# A minibinder on a helix and strand of a DUF4189 protein

The starting design is a 63-residue minibinder that lays its β-strands against a DUF4189 domain-containing protein from Stenotrophomonas. All structures and binding effects described here are computed, and none has been measured.

Target sequence: MNWKHAVSLALLLPVSSAASAASAITYDKDGRYGYSMNQSSLTTAMQQSLHYCAARSRNCGQSASTTSEGYSAIATGTIALGFALGEKTADAAQRKAERMCRERANDCTLALLWREIPPRHIEPPQLPGTPAPAPAMTPALMPTPASRTDQPG

Starting design: QDDIRLFVYEVPPEKGDDGVEEVRIFILERDGEYTAYIVKTYRDDDGNYFAKMKRVDFLSLFQ

Predicted starting complex, target first:
């Protein structure tokens, strides 16, 4: 009567949510920004937000990110930006984003409000740009761009 | 046209980087110009992660 072998097998049920949903915003001092939502990692979220900010500005220098469940919001006005990431309620996210924006402008409006999706799936979403790991930081020899351009439409 | 390229390097946290879980270097390339960022990942009291990014001088990374 050897029940210990069956019990050991039954205890291999840790539900591992390996992928965390992540969102990020990257911005400059004039309220230009890029954002990402519901990405598979903080690194991916930050990369996407920086990529989109860089398309609109040469002075992107600040960023925020989260893996928290909840709600996130972006508010904008004339040369003004406010945001909140991973707030407990949609109303809290909107109020915090609008309050931050109003420190610089009086014409702030809500631009985006979204729900942070909990990391239920273990399969990461497709990443834009290069999925390959970063090359070594060895100087002078920057790597060939990893972006694939053979994606005919 | 989009000529922006992004590269990511993982580096170990330095001594004195208390509370830092990961450090990454982001390199943005556009028109032959490189901009570098240090990205540090932290853990909040609820076990969630967040990151902070700071622009740094690109050439200082290779000393």
């Amino acid at each position: 009567m050897n029940w210990k072998h069956a019990v050991s097998l039954a205890l291999l049920l840790p539900v591992s949510s390996a992928a965390s949903a992540a969102s990020a915003i990257t911005y400059d001092k004039d309220g230009r920004y890029g954002y990402s939502m519901n990405q598979s990692s903080l690194t991916t979220a930050m990369q996407q937000s920086l990529h989109y900010c860089a398309a609109r500005s040469r002075n992107c220098g600040q960023s925020a990110s989260t893996t928290s469940e909840g709600y996130s919001a972006i508010a904008t006005g004339t040369i003004a930006l406010g945001f909140a990431l991973g707030e407990k309620t949609a109303d809290a996210a909107q109020r915090k984003a609008e309050r931050m924006c109003r420190e610089r402008a009086n014409d702030c409006t809500l631009a985006l409000l979204w729900r942070e999706i909990p990391p239920r799936h273990i399969e990461p979403p497709q990443l834009p740009g290069t999925p390959a790991p970063a090359p070594a930081m060895t100087p002078a020899l920057m790597p060939t761009p990893a972006s694939r351009t053979d994606q005919p439409g | 046209q989009d000529d922006i390229r992004l590269f990511v390097y993982e580096v170990p946290p330095e001594k004195g980087d208390d509370g830092v879980e990961e450090v990454r270097i982001f390199i943005l390339e556009r028109d032959g110009e490189y901009t570098a960022y240090i990205v540090k990942t932290y853990r909040d009291d609820d076990g969630n992660y967040f990151a902070k990014m700071k622009r740094v001088d690109f050439l200082s990374l290779f000393q």

The binder's Ile4, Leu6, Val8, Phe26 and Leu28 cover a target helix running from Leu42 to Ala55. Its fourth strand makes backbone hydrogen bonds to target Ser65 and Thr67, and its Asp31 forms a salt bridge with target Arg58. Each variant is built on the working design, the best so far, and replaces it only if predicted to bind better.

## The binder's sheet and the target helix

F7Y adds a hydroxyl to binder Phe7, which rests on Pro135 in the target's proline-rich tail. The bottom line on F7Y is that predicted binding is essentially unaffected. In a shifted pose, Tyr7 lies on target Ala134 instead, suggesting a contact with little specificity.

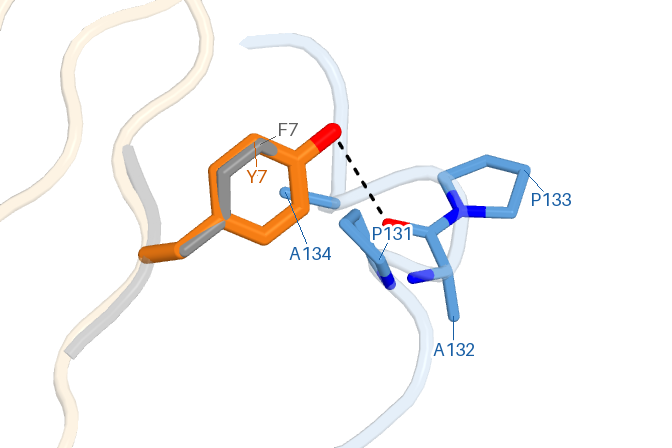
F7Y near target Pro131, Ala132, Pro133 and Ala134, with the old side chain gray, the new one orange and target residues blue. Here and below, any dashes link polar atoms that lie close in one sampled model; some don't hold up in repeat predictions, and the text doesn't count them.

D2W/V8M enlarges binder Asp2, which has no stable contact, and Val8, which touches target Thr43 and Gln47. Carrying both, the binder is predicted to be weaker than the working design. Trp2 reaches target His51 and Ala55, but Met8 keeps only Thr43 and the pose moves. The longer methionine may fit poorly, though either mutation could be responsible.

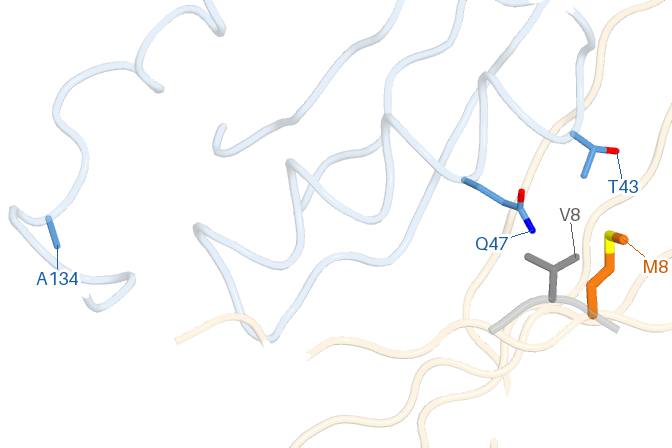
V8M with target Thr43, Gln47 and Ala134.

D2K/R5Q alters binder Asp2 and Arg5, neither in steady contact with the target. Engineered into the working design, the pair preserves predicted binding. Lys2 and Gln5 also stay clear, which probably explains why their altered charges matter little.

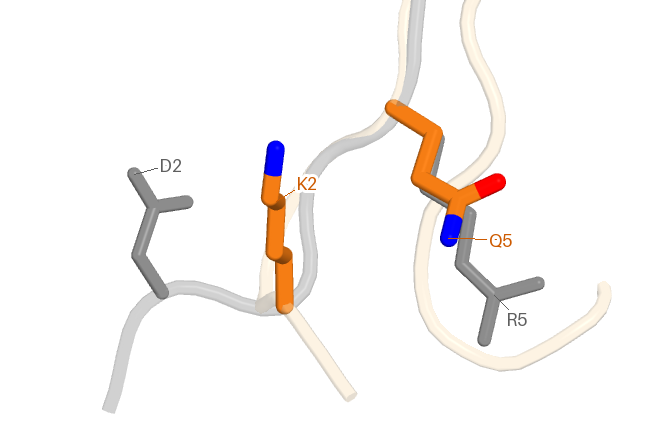
D2K/R5Q, with no target residue near enough to draw.

F26M/R55W replaces binder Phe26, which spans target Thr43, Met46, Gln47 and Leu50, and Arg55, which grazes the target from Arg58 to Gly61. This variant is expected to weaken the complex. Trp55 gains packing and hydrogen bonds around target Cys60 and Gly61, but Met26 loses Thr43 and Leu50 as the pose shifts. Giving up the broad ring plausibly outweighs the gains.

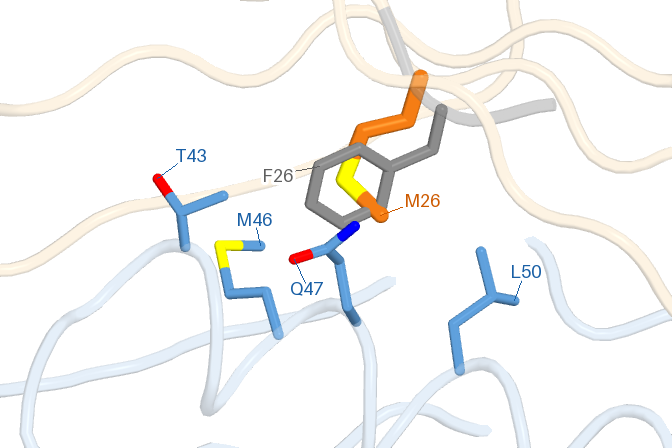
F26M with target Thr43, Met46, Gln47 and Leu50.

V8F/A51N changes binder Val8, on target Thr43 and Gln47, and Ala51, which touches target Met46 and bonds through its backbone to Ser65. Relative to the working design, it makes a poorer binder in the model. Asn51 retains the alanine's contacts, while Phe8 only brushes Gln47 in an altered pose. Extra bulk at either site may hinder close seating.

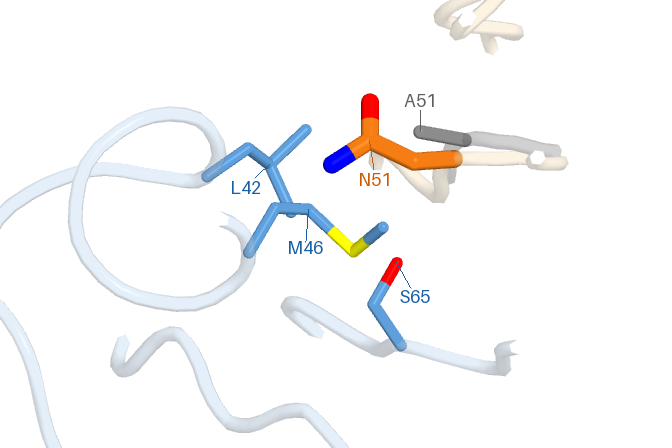
A51N with target Leu42, Met46 and Ser65.

L6I moves a branch point in binder Leu6, which lies against target Gln47, Leu50 and His51. Binding after L6I is predicted to improve, and the variant becomes the working design. The pose adjusts, and binder Val8 slips off Gln47, but Ile6 keeps the leucine's partners and adds a backbone hydrogen bond to Gln47. Branching at the β-carbon favors strand geometry and may position the backbone for that bond.

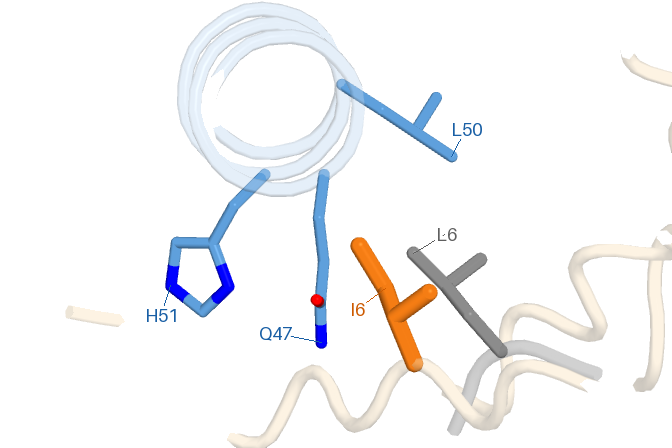
L6I with target Gln47, Leu50 and His51.

## The margins of the interface

I4T/F62Y adds polarity at binder Ile4, now on target His51, Ala54 and Ala55, and at Phe62, now without a steady partner. The bottom line is poorer predicted binding. Thr4 scarcely reaches His51, Tyr62 stays unengaged, and binder Leu28 slides from target Leu50 to Ala54. Lost nonpolar cover at the helix end is the likelier cause.

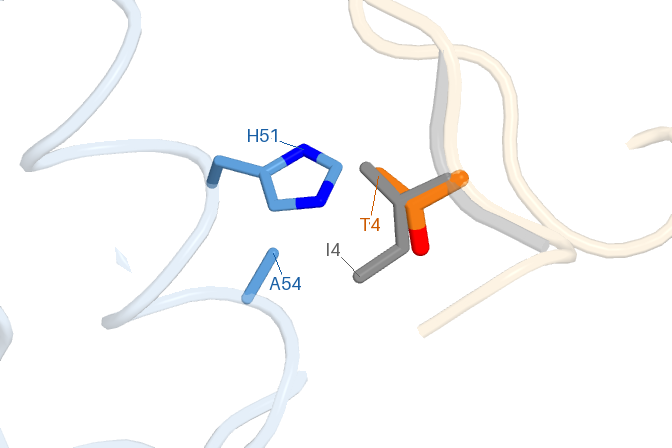
I4T with target His51 and Ala54.

I25A trims binder Ile25, which has no lasting target contact. Carrying it, the binder is predicted to be no different from the working design. The pose shifts and Ala25 skims target Met137, but this side chain appears to contribute little to recognition.

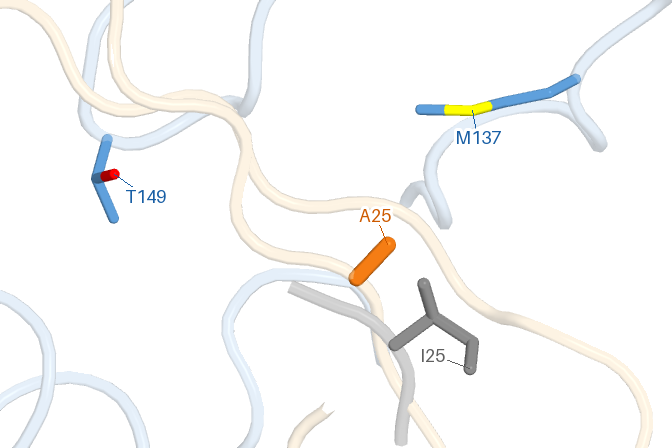
I25A with target Met137 and Thr149.

F62W enlarges the unengaged binder Phe62. Introduced into the working design, it leaves computed binding about where it was. Trp62 settles on target Thr138 and Pro139, and binder Phe58 meets target Met142. The tail may be too mobile for such contacts to pay.

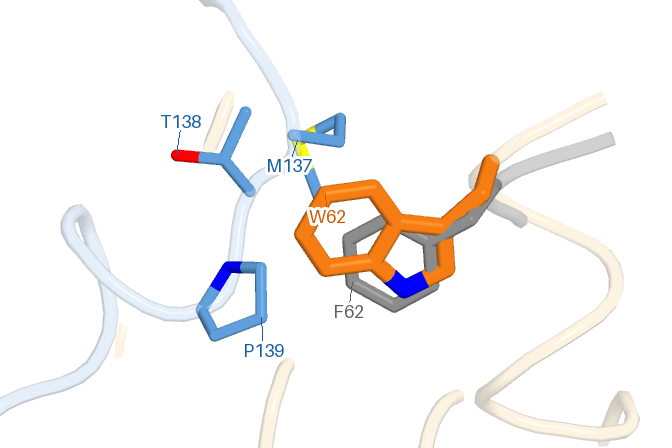
F62W with target Met137, Thr138 and Pro139.

E14Q/I25L makes conservative changes at binder Glu14 and Ile25, both lacking steady contacts. The pair is expected to leave the complex about as stable as before. Although the pose moves, neither new residue finds a partner, consistent with positions outside the interface.

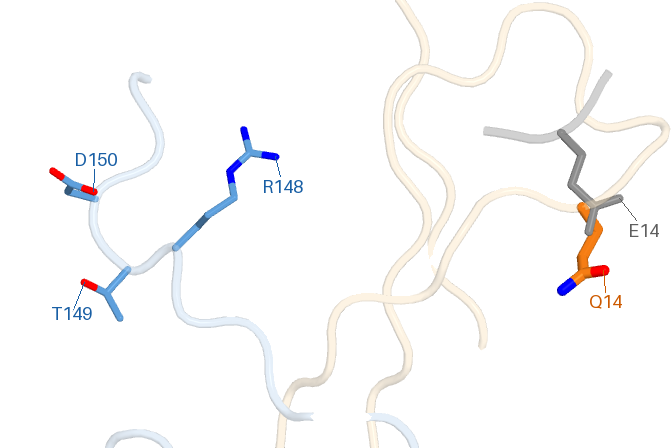
E14Q with target Arg148, Thr149 and Asp150.

## The helix face and its flanks

R24D/Y49R changes binder Arg24, which packs against and hydrogen-bonds to target Thr43, and Tyr49, whose backbone pairs with target Thr67. Relative to the working design, this is a better binder by prediction, and it is carried forward. Asp24 still bonds to Thr43, Arg49 keeps the backbone pairing, and in the new pose binder Val8 regains target Gln47. A short carboxylate may suit the threonine hydroxyl, but this variant alone cannot apportion credit.

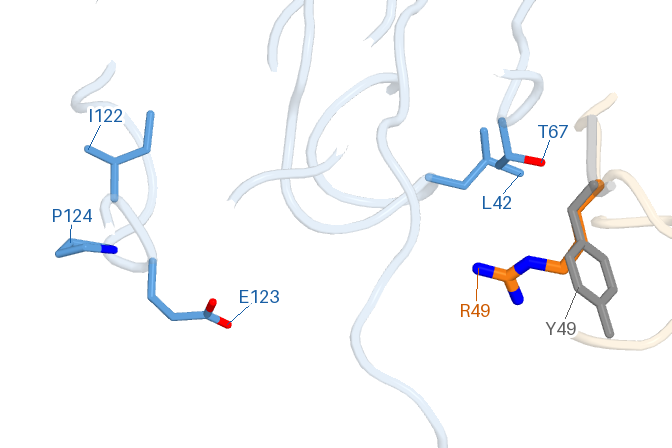
Y49R with target Leu42, Thr67, Ile122, Glu123 and Pro124.

I6A/E22A truncates binder Ile6, on target Gln47, Leu50 and His51, and Glu22, in glancing contact with target Thr43. Predicted binding after these mutations is greatly reduced. The pose shifts, Ala22 touches nothing steadily, and Ala6 loses both the packing and the backbone hydrogen bond. Stripping nonpolar surface from the helix probably accounts for most of the loss.

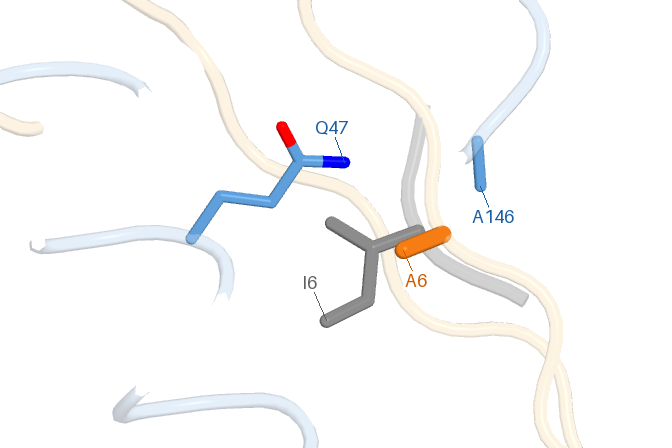
I6A with target Gln47 and Ala146.

F7Y/R49Y revisits binder Phe7, now without a steady contact, and restores tyrosine at Arg49, whose backbone pairs with target Thr67. The bottom line is no appreciable change in predicted binding. Tyr7 stays free and the pairing survives. Position 49 seems to work through its backbone, which points to R24D as the source of the earlier gain.

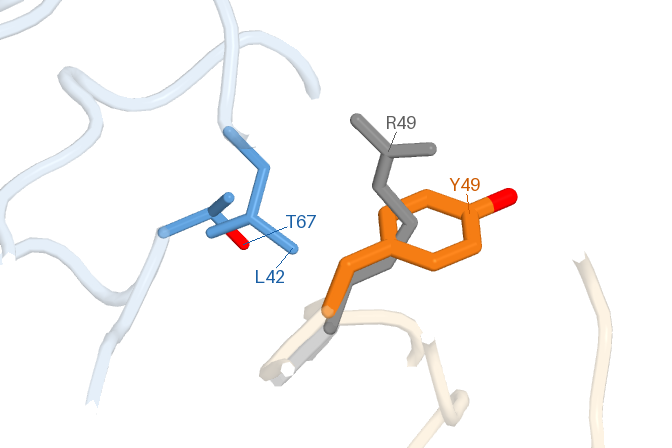
R49Y with target Leu42 and Thr67.

I4Y puts a ring in place of binder Ile4, on target His51, Ala54 and Ala55. Carrying it, the binder is predicted to be weaker than the working design. Tyr4 keeps those partners and adds a hydrogen bond to the His51 backbone, yet binder Ile6 stops packing on target Gln47. Taken with the threonine variant, this suggests a preference for a medium-sized aliphatic residue.

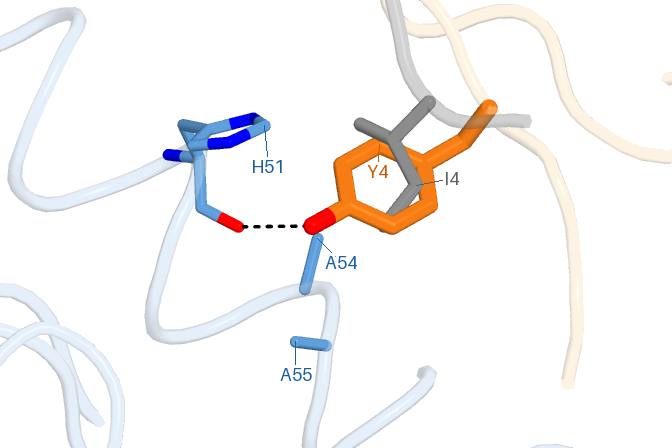
I4Y with target His51, Ala54 and Ala55.

D57P/F58Y alters binder Asp57 and Phe58, at the entry to the binder's helix, where neither holds a target contact. Engineered into the working design, the pair tightens predicted binding and is retained. The pose shifts, but neither new residue engages the target, so contacts do not explain the gain. Proline might stiffen the loop.

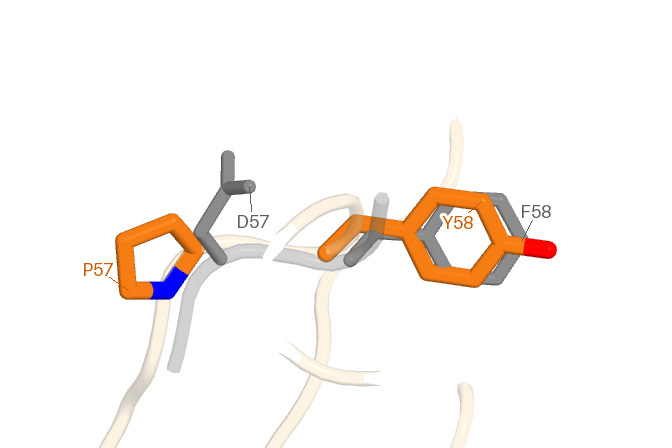
D57P/F58Y, with no target residue within drawing distance.

## Around target Met46 and Gln47

N48T/A51F replaces binder Asn48, hydrogen-bonded to target Ser68, and Ala51, which touches target Leu42 and Met46 and bonds to Ser65. The variant is expected to weaken the complex severely. Phe51 adds packing on target Thr43, but the bonds to Ser65 and Ser68 vanish, as does the backbone pairing of binder Arg49 with target Thr67. The ring may wedge the strands apart, although losing the asparagine could also contribute.

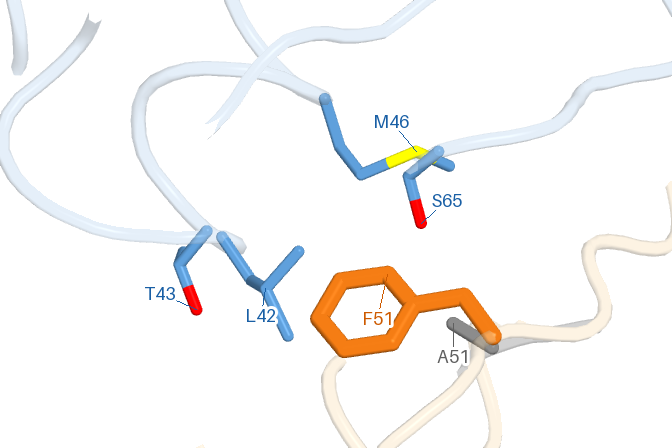
A51F with target Leu42, Thr43, Met46 and Ser65.

F26E/E33D changes binder Phe26, across target Thr43, Met46, Gln47 and Leu50, and Glu33, which just reaches target Arg58. Relative to the working design, the modelled binder is far poorer. Glu26 only grazes the ring's former partners, and Asp33 loses touch with Arg58. Like the methionine variant, this suggests a need for the ring, here compounded by a charge facing nonpolar side chains.

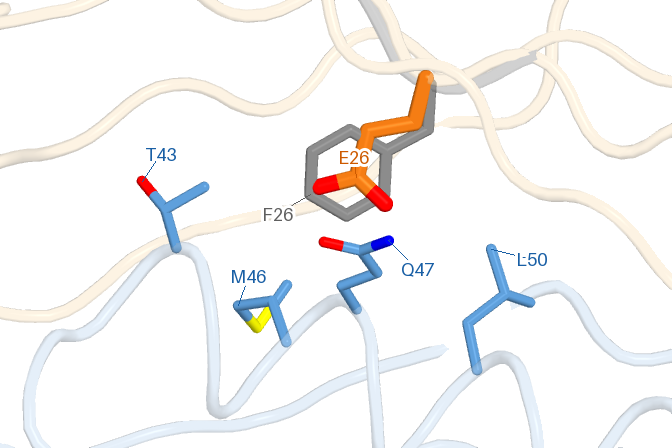
F26E with target Thr43, Met46, Gln47 and Leu50.

V8S makes binder Val8, resting on target Gln47, smaller and polar. Binding after V8S is predicted to fall. Ser8 trades packing for a hydrogen bond to Gln47, which probably offers little over bonding to water. Variants with methionine and phenylalanine here also fared worse, so compact nonpolar packing seems preferred.

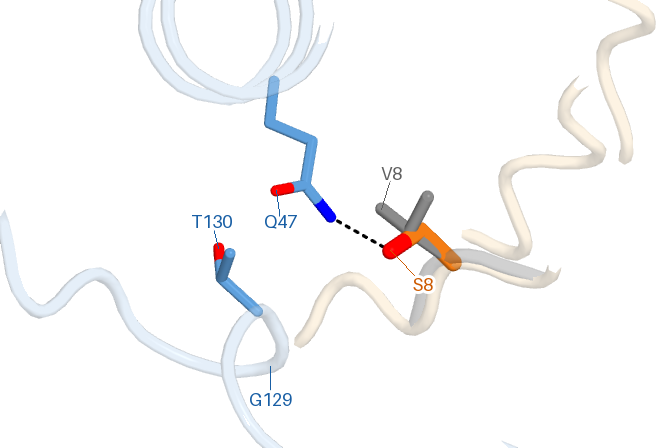
V8S with target Gln47, Gly129 and Thr130.

## What the target asks of a binder

The best design carries L6I/R24D/Y49R/D57P/F58Y. It is predicted to bind far better than the starting design, and its interface is modelled with confidence.

Final design: QDDIRIFVYEVPPEKGDDGVEEVDIFILERDGEYTAYIVKTYRDDDGNRFAKMKRVPYLSLFQ

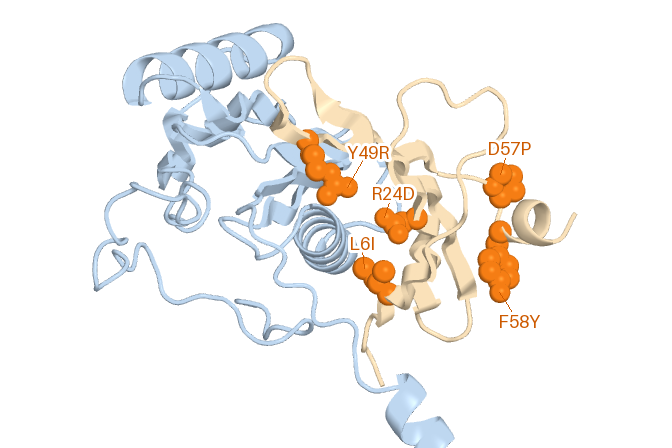
The final complex, with the target pale blue, the binder pale orange and side chains that differ from the start as orange spheres.

The predictions favor close nonpolar cover of the target helix. On the binder, that means isoleucine at position 4 against His51, Ala54 and Ala55, isoleucine at 6 against Gln47, Leu50 and His51, and valine at 8 against Gln47. Phenylalanine at 26 spans the patch around target Met46 and Leu50.

Polar contacts border this patch. Binder Glu22 and Asp24 bond to target Thr43, and binder Asp31 pairs with target Arg58, though that salt bridge is never varied. The predictions also favor intact hydrogen bonding to target Ser65, Thr67 and Ser68, with asparagine at binder position 48 and a small residue at 51, while 49 accepts tyrosine or arginine. Binder Pro57 and Tyr58 are favored as a pair, for reasons that remain unclear.

The models argue against shrinking or charging the residues of the nonpolar patch, crowding binder positions 4, 8 and 51, or sacrificing packing for an extra hydrogen bond. Added contacts with the target's tail bring no predicted benefit.